User: The target is the flagellar assembly factor FliW from Chloroflexota.

Target sequence: MERTAAATAPLNGAGADYEITVHFAGGLVGCADWEHFDIVTDAELSPLYLINCQDDPSIGFIGADPTVFKPDFCLQLSPEDEEQLGYPEFSDLLVLAIITPASSLGSAAEPTTSATINLLGPLVINLKRGIGRQVIQSEYTAHHSVGG

Starting minibinder: RESVREFLRRRARSPVQRRYLEVFERIEDRRGGGSAASFSDIALAFLLAFLLFPDEKIEAMIRFFQRRYR

Reply: All structures and binding outcomes here are computed predictions, not laboratory measurements.

User: What does p.Leu52His + p.Phe53Trp + p.Lys57Tyr do to the starting binder?

Reply: It is predicted to bind far worse, and no reliable complex emerges. In the template, the best design so far, Leu52 in helix 3 rests on target Phe69, and Phe53 in the next loop covers target Pro47 and Leu48. Lys57 in helix 4 hydrogen bonds to the target backbone at Ala43, Glu44 and Ser46. Added polarity at 52, added bulk at 53 or loss of the lysine's amine could each be responsible.

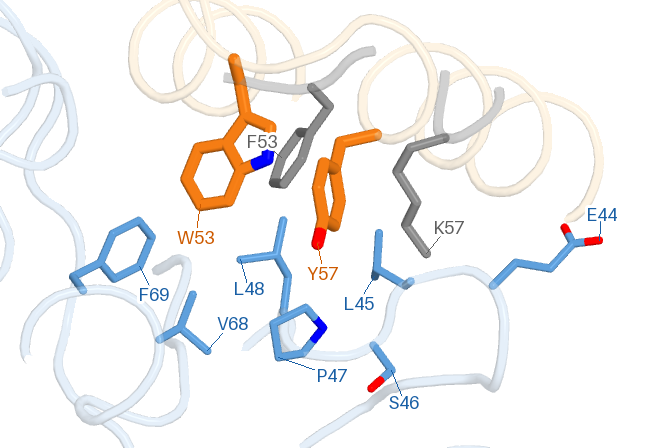
Binder p.Lys57Tyr and p.Phe53Trp near target Ser46, Pro47 and Leu48, with old side chains gray, new ones orange and target residues blue. Only one of the repeated predictions is pictured each time, with dashes for its possible hydrogen bonds; the discussion ignores those that don't recur across predictions.

User: How does p.Phe24Tyr + p.Ala36Gly + p.Ser38Ala fare?

Reply: This trial scores below the template. Binder position 24, in helix 2, has no lasting target contact either way. In helix 3, Gly36 now grazes target Pro57 and Ser58, and Ala38 forms a backbone hydrogen bond with Pro57, which Ser38 only brushes. Meanwhile, binder Arg67 loses its salt bridge to target Asp17. That loss, or glycine loosening the helix, may outweigh the new bond.

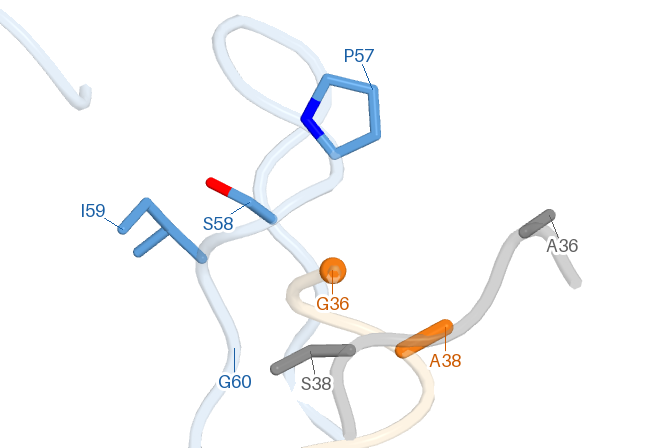
Binder p.Ser38Ala and p.Ala36Gly beside target Pro57, Ser58, Ile59 and Gly60.

User: What about p.Leu52Ile alone?

Reply: Predicted affinity decreases sharply, and the binder has no dependable placement. Isoleucine is as hydrophobic as the leucine lying against target Phe69, but it branches closer to the backbone. Shape therefore seems to matter at this point in helix 3.

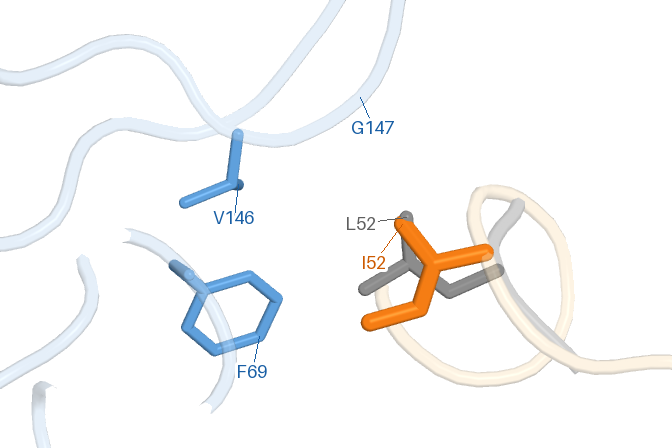
Binder p.Leu52Ile with target Phe69, Val146 and Gly147.

User: And p.Leu48Val + p.Ala60His + p.Arg63Lys?

Reply: The result is a large predicted loss, with the docking left uncertain. In the template, binder Leu48 reaches from helix 3 to target Leu48 and Ile99. From helix 4, Ala60 sits against target Glu44 and Arg63 forms a salt bridge with it. Valine may be too short, histidine too bulky, or lysine a poorer partner for the carboxylate, but the trial cannot separate these effects.

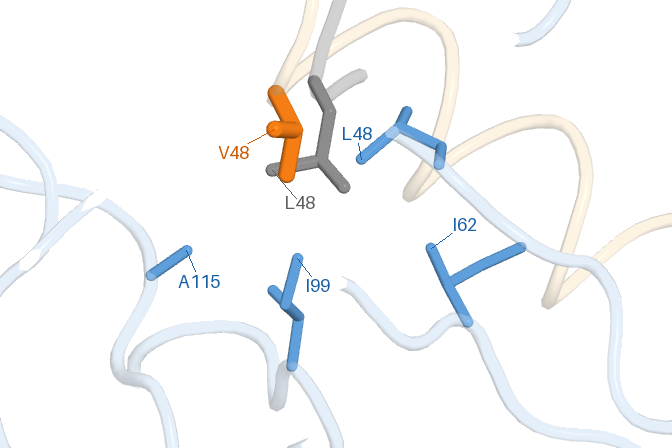
Binder p.Leu48Val among target Leu48, Ile62, Ile99 and Ala115.

User: What happens with p.Glu2Gln + p.Phe7Met + p.Ala60Lys?

Reply: It scores far below the template and yields no trustworthy arrangement. Binder Glu2, near the N terminus, and Phe7, in helix 1, make no regular contact with the target. Lysine at 60 might seem to suit target Glu44, yet it could crowd a spot that alanine already fills. An effect of the other substitutions on the binder's fold is also possible.

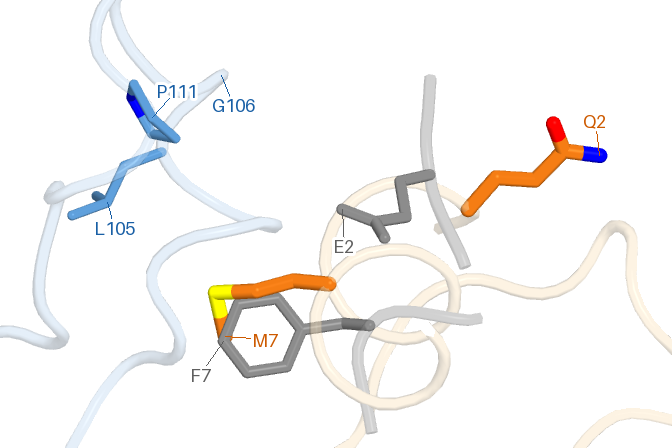
Binder p.Phe7Met and p.Glu2Gln, shown with target Leu105, Gly106 and Pro111.

User: What is predicted for p.Lys57Met + p.Arg67Asp + p.Tyr69Glu?

Reply: Much worse binding is predicted, without a well-defined complex. All these positions lie in helix 4. Methionine cannot make the hydrogen bonds of Lys57, and glutamate replaces a tyrosine that skims target Leu50. Binder Arg67 forms salt bridges with target Asp17, Asp42 and Glu44, so aspartate there would probably be repelled.

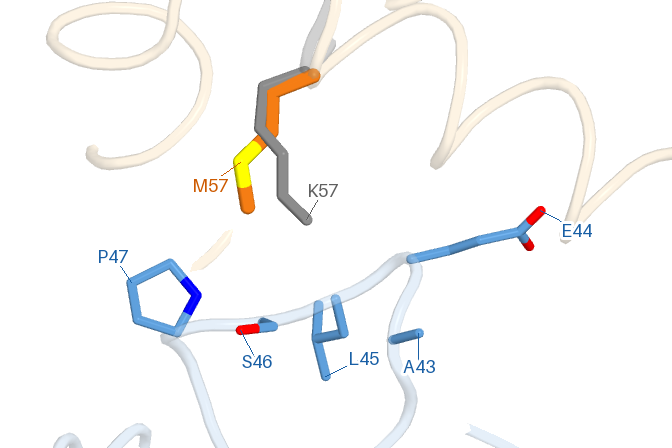
Binder p.Lys57Met laid onto the template's pose, beside target Ala43, Glu44 and Ser46.

User: How does p.Lys57Leu do by itself?

Reply: It brings a steep predicted loss, and the binding position becomes unclear. Leucine has no amine to donate hydrogen bonds to the backbone of target Ala43, Glu44 and Ser46. This suggests that Lys57 is a polar anchor, which also fits the trials containing tyrosine or methionine there.

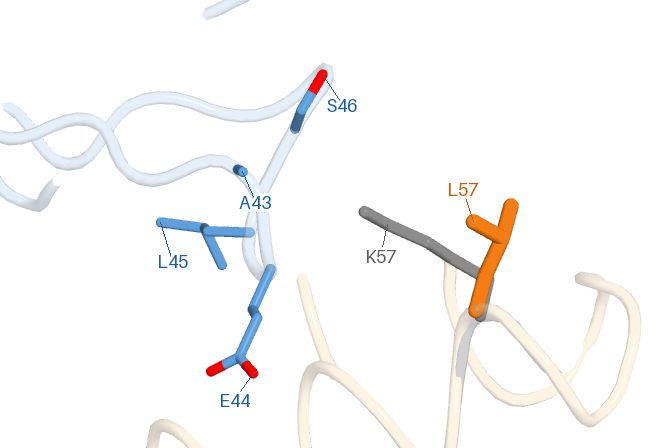
Binder p.Lys57Leu overlaid on the template's pose, with target Ala43, Glu44, Leu45 and Ser46.

User: What about p.Tyr69Arg?

Reply: This variant is predicted to bind much worse and finds no convincing placement. Binder Tyr69, near the end of helix 4, only just reaches target Leu50. A charged side chain may suit that hydrophobic neighbor poorly, but so light a contact does not explain the size of the loss.

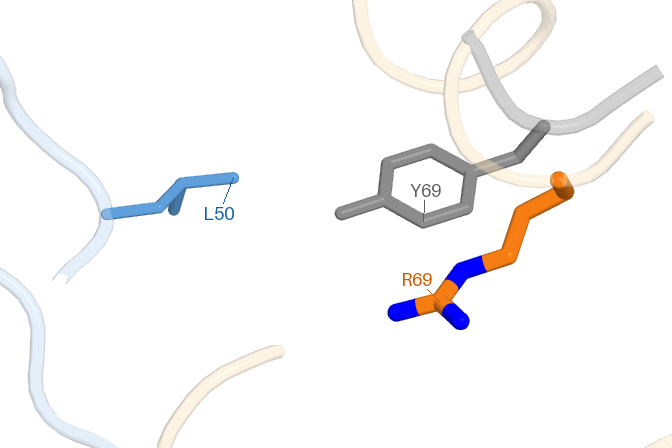
Binder p.Tyr69Arg next to target Leu50.

User: How does p.Ser38Gln + p.Ala60Asn + p.Met61Ile compare?

Reply: Predicted affinity decreases greatly, leaving no reliable structure to inspect. In the template, Ser38 grazes target Pro57 and Ser58, Ala60 meets target Glu44, and Met61 lies against target Leu48. Like histidine and lysine, asparagine may be too large for position 60, although none of them is tested alone. Isoleucine at 61 could also disturb the packing of helix 4.

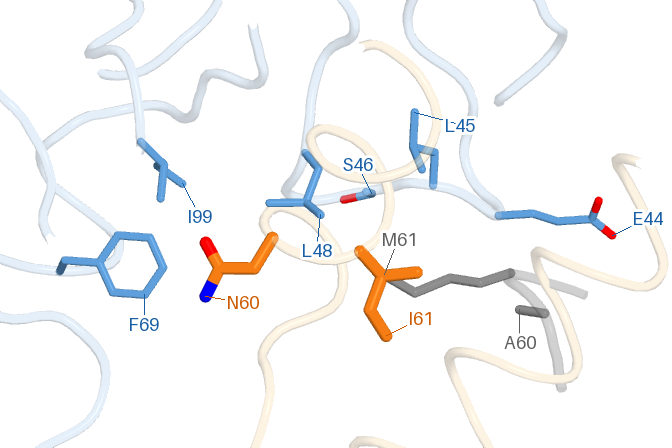
Binder p.Met61Ile and p.Ala60Asn placed on the template's pose, near target Glu44, Leu45 and Leu48.

User: And p.Glu2Tyr + p.Lys57Leu + p.Tyr69Phe?

Reply: The combination scores far below the template, with the complex unresolved. Binder Glu2 has no stable target contact, and phenylalanine keeps the ring that Tyr69 holds near target Leu50. Since p.Lys57Leu causes a large predicted loss alone, its missing hydrogen bonds could account for this one.

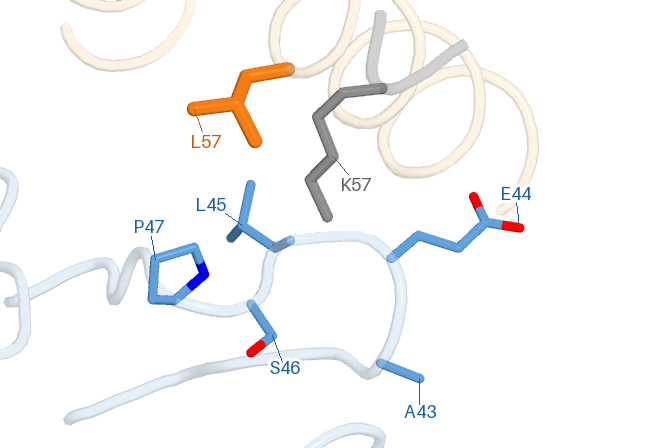
Binder p.Lys57Leu beside the target stretch from Ala43 to Pro47.

User: What does p.Leu47Glu do?

Reply: It is predicted to bind far better and becomes the template. Leu47, in helix 3, only brushes target Leu105, whereas Glu47 lies against target Pro101 and hydrogen bonds to target Ser103. Glutamate seems well suited because its carbon chain can cover the proline while its carboxylate meets the serine.

The helix's other contacts change too. Binder Ser40 gains a hydrogen bond to the backbone of target Ser58, and binder Ala45 and Leu48 now meet target Ile62. Binder Asp41 leaves target Phe61 and Ile62, and binder Leu48 leaves target Leu48.

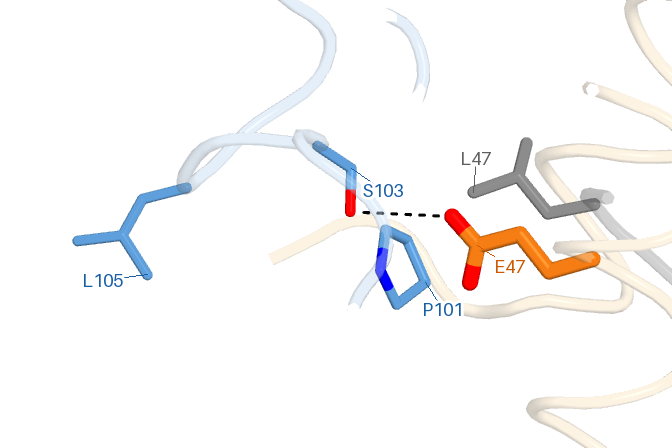
Binder p.Leu47Glu with target Pro101, Ser103 and Leu105.

User: On that template, what does p.Met61Ile do?

Reply: It produces a large predicted loss. Binder Met61 lightly touches target Glu44, Leu45 and Leu48, while Ile61 reaches only Glu44. Binder Phe64 also trades its packing against target Glu44 for a backbone hydrogen bond. Methionine's length and flexibility may help seat helix 4, though these modest changes only partly explain the result.

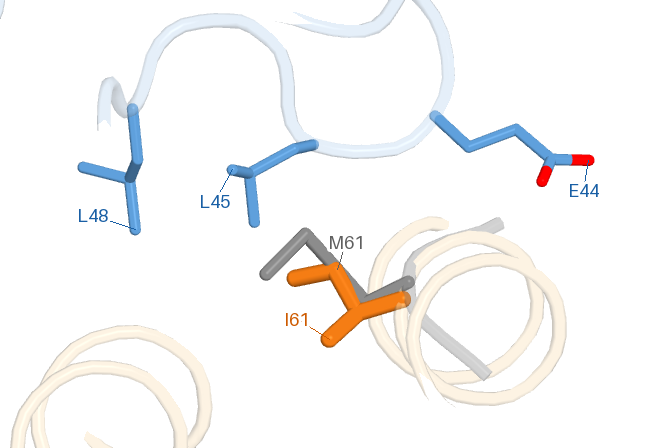
Binder p.Met61Ile facing target Glu44, Leu45 and Leu48.

User: How about p.Arg10Tyr + p.Leu44Gln + p.Leu52Ile?

Reply: Predicted affinity decreases substantially. Binder position 10, in helix 1, stays clear of the target. In helix 3, Gln44 keeps leucine's contacts with target Ile62 and Pro101 and adds a hydrogen bond to the backbone of target Gly60. Ile52 keeps target Phe69 but exchanges Val146 for Gly147. Binder Ser38 and Phe64 also gain hydrogen bonds, to target Pro57 and Glu44.

Extra bonds thus need not improve the prediction. An amide on a hydrophobic patch may be costly, and p.Leu52Ile is already unfavorable alone in the starting design.

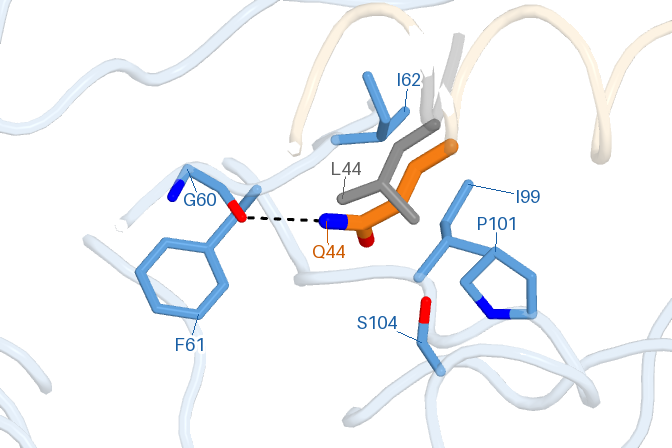
Binder p.Leu44Gln among target Gly60, Phe61, Ile62 and Pro101.

User: What comes of p.Ser38Ala + p.Ser40Pro + p.Phe50Met?

Reply: This trial scores above the template and replaces it. All the substitutions are in helix 3. Ala38 only grazes target Pro57, giving up a backbone hydrogen bond. Pro40 loses serine's bond to target Ser58 but nestles against Ser58, Ile59 and Gly60, while position 50 makes no sustained target contact.

Binder Asp41 gains target Leu50 and Ile51, and binder Leu44 gains target Phe61, although binder Leu52 loses target Phe69. Proline's rigid ring may fit the early part of the helix against the target, but its contribution is not isolated.

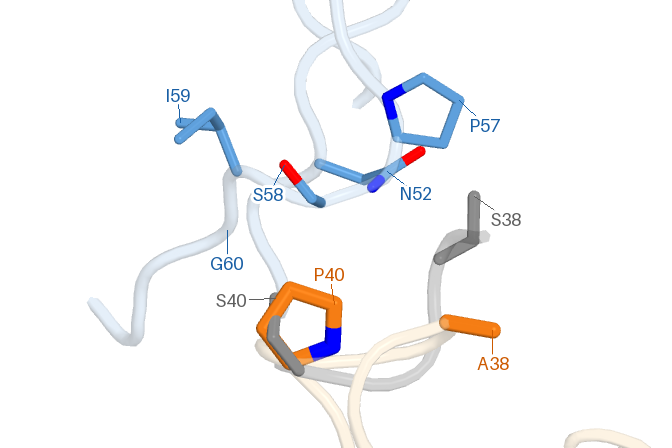
Binder p.Ser40Pro and p.Ser38Ala along target Pro57, Ser58, Ile59 and Gly60.

User: What about p.Arg1Phe + p.Leu44Val + p.Ala45Ser?

Reply: It is predicted to bind far worse. Phe1 lacks the faint contact of Arg1 with target Ser103. Val44 keeps target Ile62 and Pro101 but swaps Phe61 for Ile99, and Ser45 only skims target Leu45, Leu48 and Ile62, where alanine sits firmly on Ile62.

The binder shifts, with its Phe7 reaching target Ser103 and its Glu47 reaching target Ala102. Binder Pro40 comes away from target Ser58 and Ile59, and binder Asp41 from target Ile51. A shorter side chain at 44 and a polar one at 45 may fit this hydrophobic surface less well.

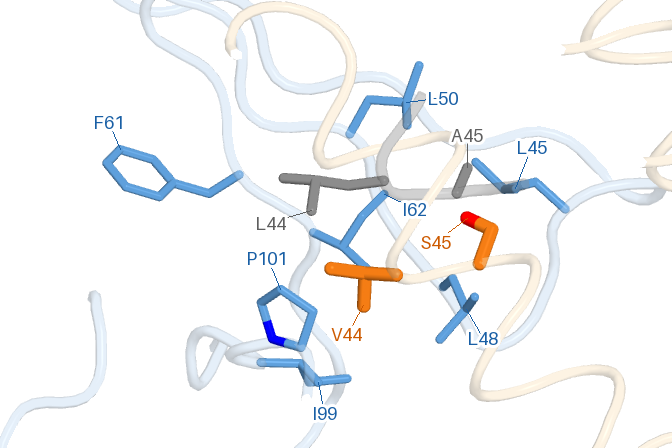
Binder p.Leu44Val and p.Ala45Ser near target Phe61, Ile62, Ile99 and Pro101.

User: And p.Arg1Gln + p.Gly34Arg + p.Asp41Ser?

Reply: This gives a predicted gain and becomes the template. Gln1 drops the faint contact with target Ser103, and position 34, in helix 3, remains away from the target. Ser41 keeps aspartate's contacts with target Leu50 and Gly60, loses Ile51 and adds a hydrogen bond to target Asn52. Binder Met61 no longer rests on target Leu45. A small, neutral side chain may be easier to bury at 41, and replacing Gly34 may steady the helix, so no single substitution can take the credit.

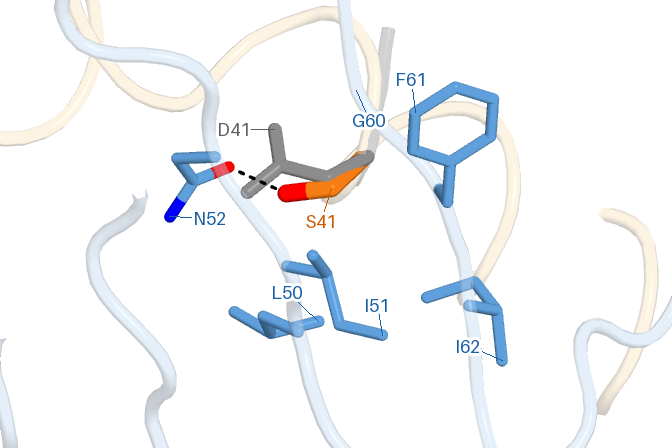
Binder p.Asp41Ser with target Leu50, Ile51, Asn52 and Gly60.

User: Which design is best overall?

Reply: The current template is best. It carries p.Arg1Gln + p.Gly34Arg + p.Ser38Ala + p.Ser40Pro + p.Asp41Ser + p.Leu47Glu + p.Phe50Met and is predicted to bind far better than the starting design, with a confidently modelled interface.

Final sequence: QESVREFLRRRARSPVQRRYLEVFERIEDRRGGRSAAAFPSIALAFELAMLLFPDEKIEAMIRFFQRRYR

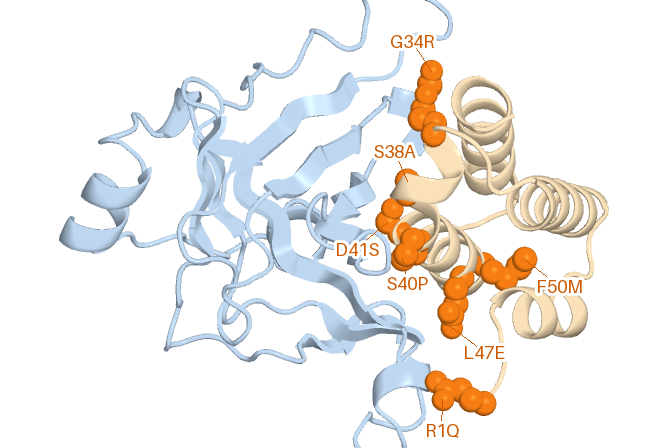
The whole final complex, with the target pale blue, the binder pale orange and side chains that differ from the start as orange spheres.

User: What does this target want from a binder?

Reply: The predictions favor a hydrophobic face on helix 3 with polar contacts at its edges. Binder Leu44, Ala45 and Leu48 cover the patch formed by target Phe61, Ile62, Ile99 and Pro101, while binder Leu52 meets target Val146 and binder Phe53 covers target Pro47 and Leu48. Glutamate at binder position 47, bonding to target Ser103, is the clearest single improvement. Proline at 40 and a small, neutral hydrogen-bonding residue at 41 are favored too, though only tested in combinations.

On helix 4, the predictions favor Lys57 for bonding to the backbone of target Glu44 and Ser46, a small residue at 60, methionine at 61 and tyrosine at 69. Binder Phe64 and Phe65 supply aromatic packing around target Leu45. Binder Arg63, Arg67 and Arg68 supply positive charge for target Asp17, Glu19, Asp42 and Glu44.

The clearest things to avoid are leucine at binder position 57, isoleucine at 52 or 61, and arginine at 69. Combined trials also argue, less firmly, against shorter side chains at 44 or 48, polar ones at 44 or 45, bulk at 60 and negative charge at 67.